Designing a nanobody against a bacterial clan AA aspartic protease

Target protease: MIQGVVSPDGVPTIQVQVANQEWAATIDTGFNGDLELPEALRTSLNIRDTFGLVKFALAGGQTIEEYVYIVDFPFDGRLVEAAVTFVSDNQILIGTRLLQDYWLQINFVTRTVALERVAAVS

Starting nanobody: EVQLVESGGGLVQPGGSLTLSCAASGFTISNRILAWYRQAPGKKRELVAGIIYEELARYMDSVKGRFTISRDNAKNSVYLQMNSLRAEDTAVYYCATRPRSEDGGSIDDPSGLLWGQGTLVTVSS

A model of the two together, with the target as the first chain:
Amino acid sequence: MIQGVVSPDGVPTIQVQVANQEWAATIDTGFNGDLELPEALRTSLNIRDTFGLVKFALAGGQTIEEYVYIVDFPFDGRLVEAAVTFVSDNQILIGTRLLQDYWLQINFVTRTVALERVAAVS
Amino acid sequence: EVQLVESGGGLVQPGGSLTLSCAASGFTISNRILAWYRQAPGKKRELVAGIIYEELARYMDSVKGRFTISRDNAKNSVYLQMNSLRAEDTAVYYCATRPRSEDGGSIDDPSGLLWGQGTLVTVSS
């Protein structure tokens, strides 16, 4: 189980470990990918492959093109393979694809976040 | 033994359609980048389409809107649906993947890829 908080801005956040440091990560249920990472983390991660330029669908039917990298990312005590875009922001953004095996609970009254891994449907 | 086997090539008229299949054995394709390349006579192999996961795909400009790459992890297979075929699409089509490597790499770089044997597509009147 991962526990986090709803920030003063109303954003669900957790802490993740990258390169022996804690990084704040925002959970964005409107982001259908795995991860957006700060450019500063590029050299701290094992980039397994470069996939190349991919079109992503945005709300309203618009598309954006971003380079996608495949990295081995430490998440929830495991090394997971993730499709990543690198951005100039200082926070990690976690998308719904990374969380497909998780039950996400956000309580805006208590300002708590919980992620619980759920076994695959048998 | 790690292997990719293409099928579905053949002779087709301009404007026609074909579906190419690539069956993988000796490894699972689930989180692998898979690609279709093609090589016309006298030309270098060129990347036609790439896919990772079920929905992340890219295409060369000349095939966008006409070709669709897809995968079926349960059948350990990747597909290329080719529509509105043109004479310039005539080539041997190869399925390829990047072997897992700690050194990194790119699907755009044909060196070091694991290749199938190819399937010939001929588009002719």
């Amino acid at each position: 189980m991962i526990q986090g908080v709803v920030s003063p801005d109303g954003v669900p956040t957790i802490q993740v470990q990258v390169a022996n440091q804690e990084w704040a990560a925002t959970i964005d249920t409107g982001f259908n990918g795995d991860l957006e990472l700060p450019e500063a983390l590029r050299t701290s991660l094992n980039i397994r492959d470069t996939f190349g330029l991919v079109k992503f669908a945005l709300a309203g039917g618009q598309t954006i093109e971003e380079y996608v990298y495949i990295v081995d990312f430490p998440f929830d005590g495991r090394l997971v393979e993730a499709a990543v875009t690198f951005v100039s922001d200082n926070q990690i953004l976690i998308g719904t694809r990374l969380l497909q095996d998780y039950w996400l609970q956000i309580n805006f009254v208590t300002r708590t976040v919980a992620l619980e891994r759920v076994a695959a449907v048998s | 033994e790690v292997q990719l086997v293409e099928s579905g090539g053949g002779l087709v008229q301009p404007g026609g359609s074909l579906t190419l299949s690539c069956a993988a054995s000796g490894f699972t394709i689930s989180n692998r980048i898979l690609a279709w390349y093609r090589q016309a006579p006298g030309k270098k192999r060129e990347l036609v389409a790439g896919i990772i996961y079920e929905e992340l795909a890219r295409y060369m400009d000349s095939v966008k809107g006409r070709f669709t790459i897809s995968r079926d992890n349960a059948k350990n297979s990747v597909y290329l649906q080719m529509n509105s075929l043109r004479a310039e699409d005539t080539a041997v089509y190869y399925c390829a993947t990047r072997p897992r490597s700690e050194d990194g790499g790119s699907i755009d770089d044909p060196s070091g890829l694991l290749w199938g044997q190819g399937t010939l597509v001929t588009v002719s009147s």

The site centres on a target strand running through Arg48, Asp49, Thr50 and Phe51, with Ile70, Glu81 and the helical Arg97 nearby. Initially, binder Ile33, Ile52 and Leu56 gather around target Phe51, while the binder's third binding loop, CDR3, hydrogen-bonds to the backbone of target Thr50. Numbering is sequential along each chain.

All structures and outcomes here are computed, and none is measured. Each binder mutant is compared with the baseline, the best design so far.

Problem: Would p.Arg100Ala, p.Gly105Leu and p.Ile107Met in CDR3 likely compromise the binder's hold?

Solution: Unlikely; the predicted hold stays about the same, and the baseline stands. Ala100 removes a positive charge near target Arg48, and Leu105 and Met107 preserve backbone bonds to target Thr50. Binder Ser106 loses its bond there, perhaps offsetting any gain.

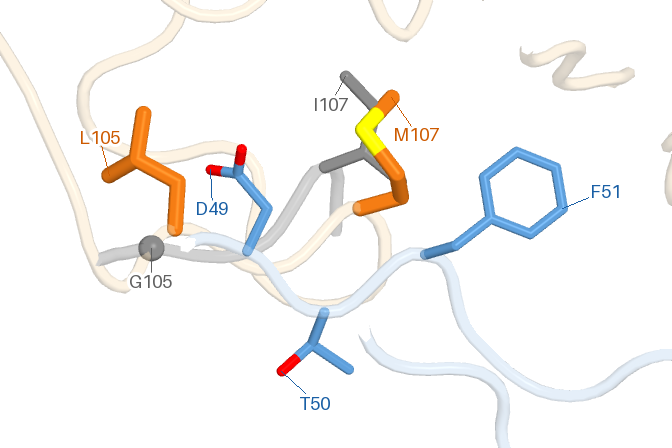
Replacements p.Gly105Leu and p.Ile107Met near target Asp49, Thr50 and Phe51, with old side chains gray, new ones orange and target residues blue. The close-ups each come from a single predicted structure, whose polar contacts are dashed; only those that persist from model to model count as bonds in the text.

Problem: Suppose p.Arg58Lys is introduced into CDR2. What happens to binding?

Solution: It is predicted to improve, and this mutant becomes the baseline. Like arginine, lysine lies against target Phe51 and hydrogen-bonds to its backbone, but it also reaches the backbone of target Leu53. Its compact charged tip may fit better between the carbonyls.

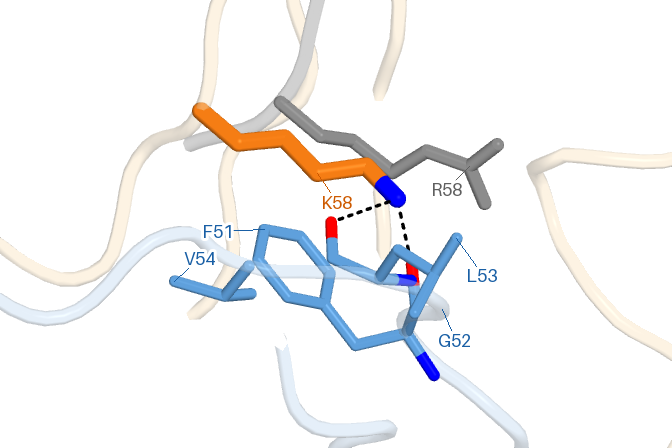
Replacement p.Arg58Lys beside target Phe51, Gly52 and Leu53.

Problem: Do p.Tyr53Arg and p.Lys58Arg in CDR2, with p.Ile107Leu in CDR3, weaken binding?

Solution: Yes, in the prediction they do. Arg53 gains a salt bridge to target Asp34 but brings like charge near target Arg97. Arg58 undoes the previous gain, and Leu107 loses the backbone bond to target Thr50. Any of these could contribute.

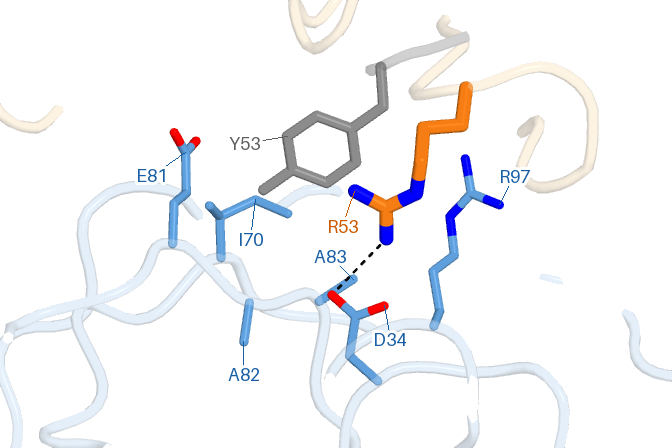
Replacement p.Tyr53Arg near target Asp34, Glu81 and Arg97.

Problem: Do p.Lys58Trp in CDR2, with p.Gly104Asn and p.Ser106His in CDR3, leave affinity intact?

Solution: No, predicted affinity drops sharply, and the mutant cannot be reliably placed. Tryptophan probably cannot reproduce lysine's bonds to the target backbone, though the larger residues near target Thr50 may also interfere.

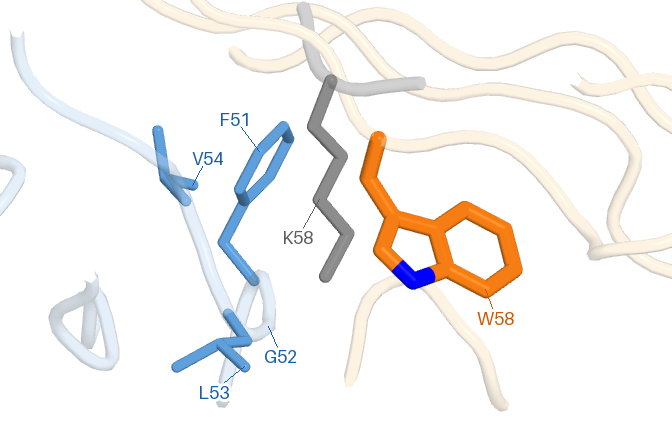
Replacement p.Lys58Trp beside target Phe51, Gly52 and Leu53.

Problem: Would p.Ile33Tyr in CDR1, with p.Ser106Pro and p.Ile107Ser in CDR3, likely compromise the hold?

Solution: Yes, the modelled hold suffers badly, with no dependable structure to inspect. Both isoleucines touch target Phe51 in the baseline, so bulky tyrosine and polar serine may spoil that packing, while proline may distort the loop.

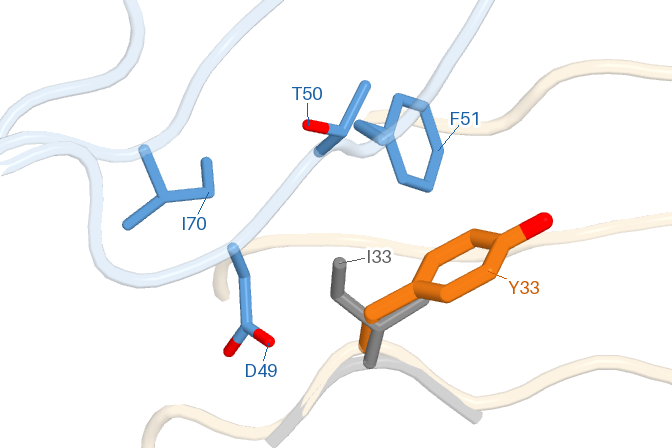
Replacement p.Ile33Tyr, overlaid on the baseline pose, near target Asp49, Phe51 and Ile70.

Problem: Suppose p.Tyr53Arg and p.Ala57Thr enter CDR2, alongside p.Ile107Leu in CDR3. How does binding respond?

Solution: It is expected to weaken. The new contacts are uncertain, but the baseline's Tyr53 bonds to target Glu81 and leans on target Arg97, so replacing it may matter more than replacing Ala57, which only grazes target Phe51.

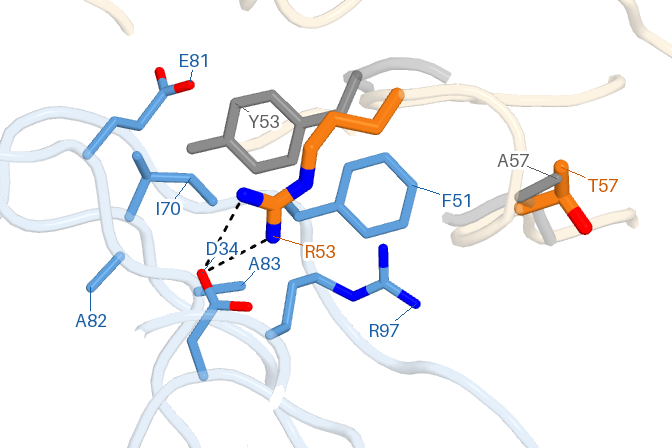
Replacements p.Tyr53Arg and p.Ala57Thr near target Phe51, Glu81 and Arg97.

Problem: Does p.Asn31Thr in CDR1 weaken binding?

Solution: Yes, computed binding weakens. Thr31 keeps the backbone bond to target Arg48 and adds contact with target Glu81, so local contacts do not explain it. Farther away, binder Asp108 loses its bond to target Leu53, and binder Lys64 approaches the like-charged target Lys55.

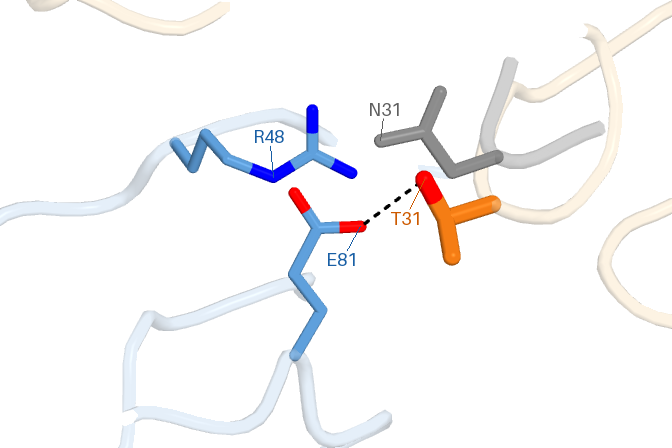
Replacement p.Asn31Thr near target Arg48 and Glu81.

Problem: Does p.Gly105Asn in CDR3 leave affinity intact?

Solution: No, predicted affinity falls steeply. Gly105 pairs with the backbone of target Thr50, whereas the mutant finds no convincing placement. Leucine is tolerated here in an earlier mutant, so size alone is an unlikely cause; asparagine's polar amide might compete for backbone bonds.

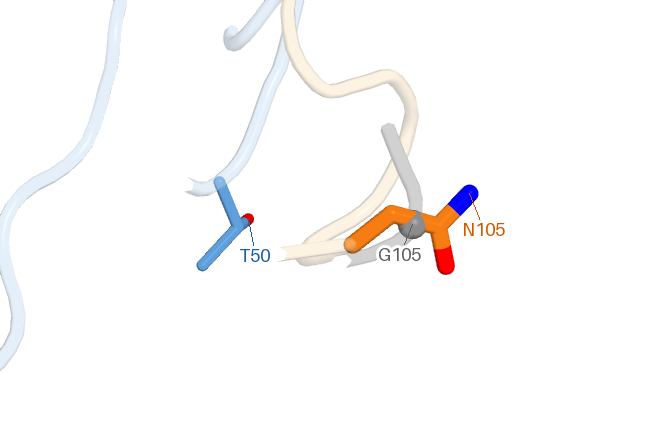
Replacement p.Gly105Asn, overlaid on the baseline pose, beside target Thr50.

Problem: Would p.Ile52Thr and p.Glu55Gly in CDR2, with p.Gly105Leu in CDR3, likely compromise the hold?

Solution: Unlikely; the predicted hold tightens, and all three enter the baseline. Thr52 stays against target Phe51 and adds a hydrogen bond to target Glu81, plausibly suiting this partly polar spot. Binder Tyr53 moves toward target Arg48 and Asp49, while Gly55 and Leu105 make only glancing contact. No single replacement can be credited.

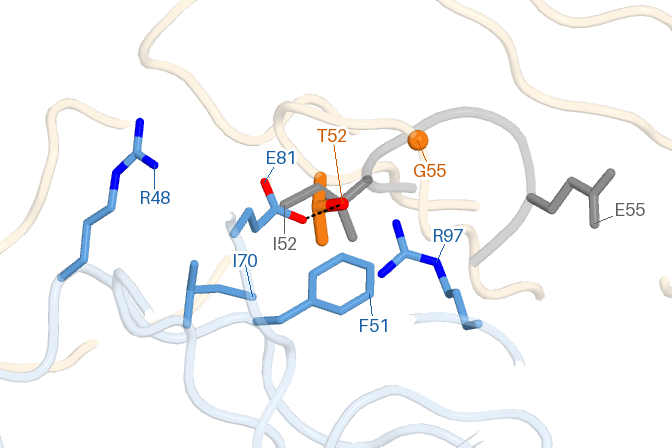
Replacements p.Ile52Thr and p.Glu55Gly near target Phe51, Glu81 and Arg97.

Problem: Suppose p.Gly104Asn is introduced into CDR3 alone. What happens to binding?

Solution: It is predicted to weaken greatly, leaving no trustworthy pose. Gly104 only brushes target Thr50 and Tyr67, so its contacts explain little; asparagine may alter the loop's shape.

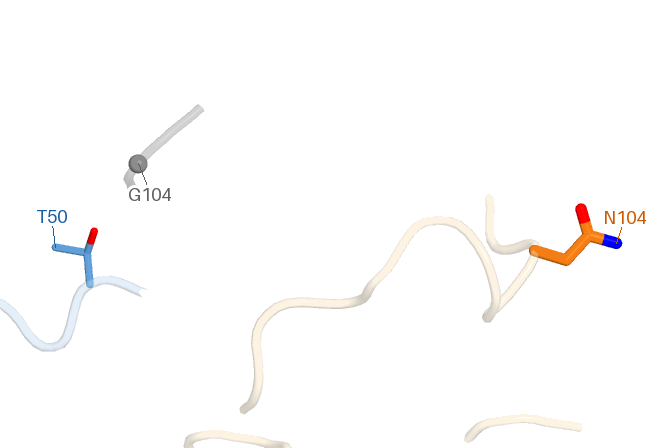
Replacement p.Gly104Asn, overlaid on the baseline pose, beside target Thr50.

Problem: Does p.Tyr53Arg in CDR2 weaken binding on its own?

Solution: Yes, modelled binding weakens. Arginine forms a salt bridge with target Glu81 but gives up tyrosine's contacts with target Arg48 and Asp49, and binder Thr52 loses its bond to that glutamate. The added charge pair apparently cannot make up for the aromatic ring.

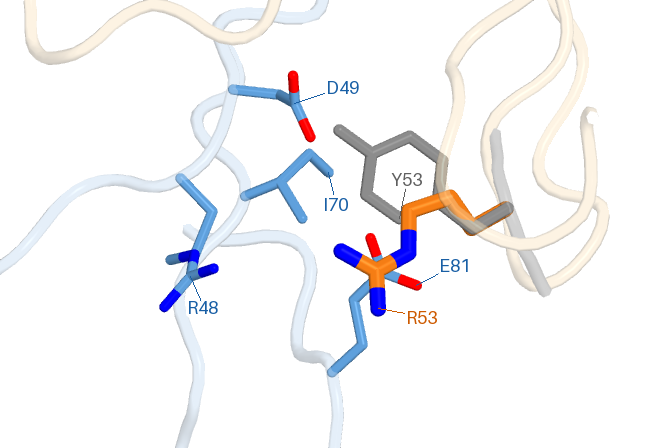
Replacement p.Tyr53Arg near target Arg48, Asp49 and Glu81.

Problem: Do p.Ile29Phe and p.Asn31Thr in CDR1, with p.Gly104Gln in CDR3, leave affinity unchanged?

Solution: No, predicted affinity actually increases, making this mutant the baseline. Thr31 bonds through its backbone to target Arg48, Phe29 makes no lasting contact, and Gln104 skims target Thr50, with which binder Ile107 regains backbone pairing. The cause is not isolated, but position 104 evidently need not be glycine, and Thr31's earlier penalty may be outweighed or depend on context.

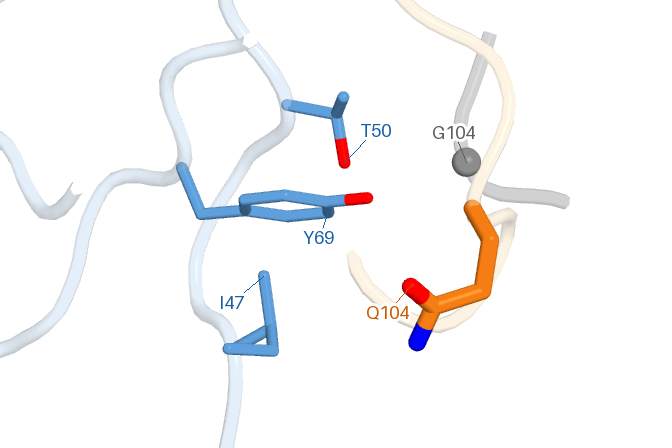
Replacement p.Gly104Gln near target Ile47, Thr50 and Tyr69.

Problem: Would p.Gly50Pro in CDR2, with p.Ser106Trp and p.Ile107Val in CDR3, likely compromise the hold?

Solution: Yes, a severe loss is predicted, and the mutant's placement is unresolved. The replaced residues border target Thr50 and Phe51, where rigid proline, bulky tryptophan or shorter valine could each upset the fit.

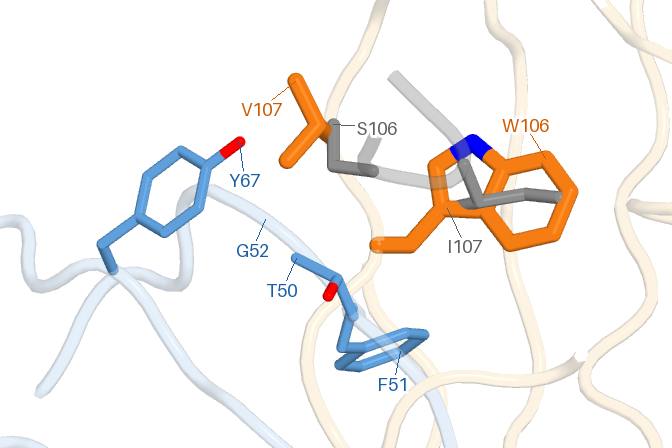
Replacements p.Ser106Trp and p.Ile107Val, overlaid on the baseline pose, near target Thr50, Phe51 and Tyr67.

Problem: Suppose p.Glu54Ser enters CDR2, with p.Ile107Leu and p.Leu113Arg in CDR3. What becomes of binding?

Solution: It is expected to improve, and the baseline takes all three. The pose shifts: where Glu54 sits against the like-charged target Glu81, Ser54 hydrogen-bonds to target Asp34, Arg97 and Gln100. Leu107 adds a backbone bond to target Asp49, and Arg113, replacing an unengaged leucine, forms a salt bridge with that aspartate. Better charge matching may underlie the joint gain.

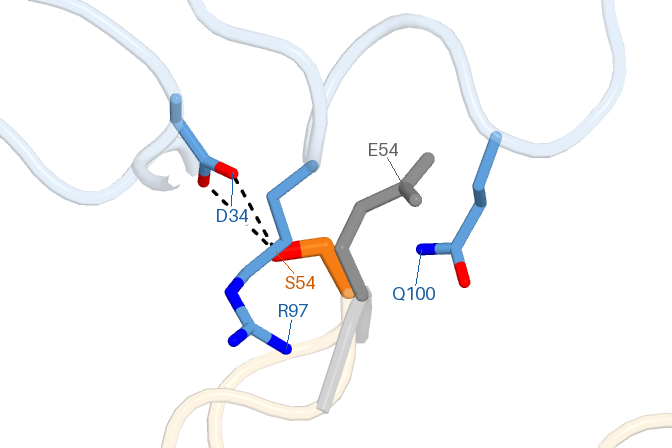
Replacement p.Glu54Ser near target Asp34, Arg97 and Gln100, with the old binder overlaid on the new pose.

Problem: Do p.Ser54Gln and p.Gly55Tyr in CDR2, with p.Ser106Val in CDR3, weaken binding?

Solution: Yes, predicted binding is far weaker. Gln54 loses the bonds to target Asp34 and Gln100, Tyr55 loses the backbone bond to target Arg97, and Val106 gives up serine's faint contact. Larger side chains may keep CDR2 from approaching the target helix closely.

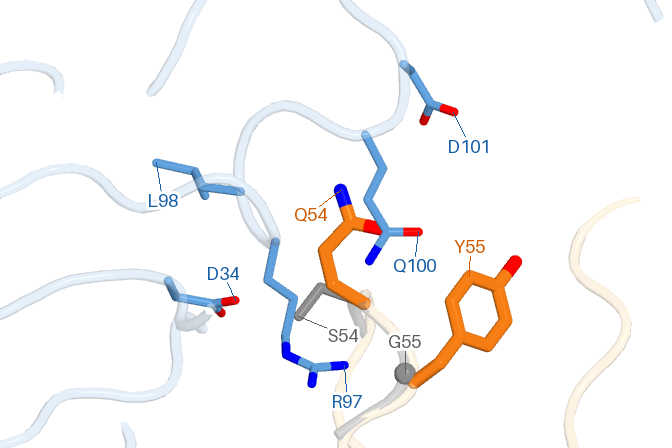
Replacements p.Ser54Gln and p.Gly55Tyr near target Asp34, Arg97 and Gln100.

The best design, predicted to bind far better than the start, carries p.Ile29Phe, p.Asn31Thr, p.Ile52Thr, p.Glu54Ser, p.Glu55Gly, p.Arg58Lys, p.Gly104Gln, p.Gly105Leu, p.Ile107Leu and p.Leu113Arg.

Final nanobody: EVQLVESGGGLVQPGGSLTLSCAASGFTFSTRILAWYRQAPGKKRELVAGITYSGLAKYMDSVKGRFTISRDNAKNSVYLQMNSLRAEDTAVYYCATRPRSEDQLSLDDPSGRLWGQGTLVTVSS

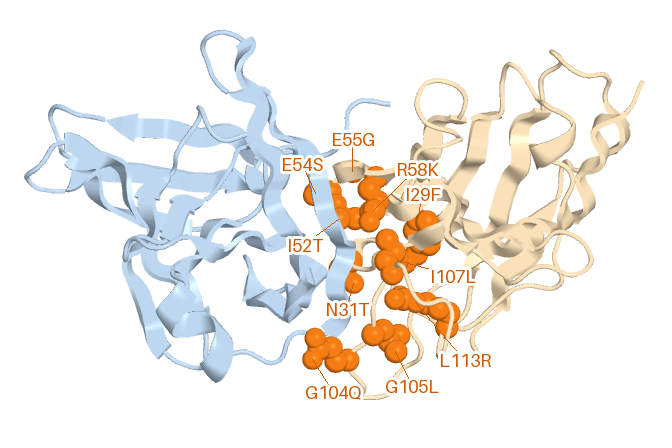
The final complex, with the target pale blue, the binder pale orange and side chains that differ from the start as orange spheres.

The predictions favor a binder whose CDR3 backbone, at Leu105 and Leu107, pairs with the target strand around Thr50. Nonpolar binder residues at 33, 56 and 107 cover target Ile70, Val54 and Phe51, respectively, while binder Arg32, Arg98 and Arg113 meet the acidic target residues Asp49 and Glu81. Single replacements support lysine at binder position 58 and tyrosine at 53, each over arginine. Combined replacements suggest threonine at 52 and small residues at 54 and 55.

The predictions disfavor asparagine at binder positions 104 and 105. They also suggest keeping binder Ser106: every mutant that replaces it fares far worse, although each carries other replacements too.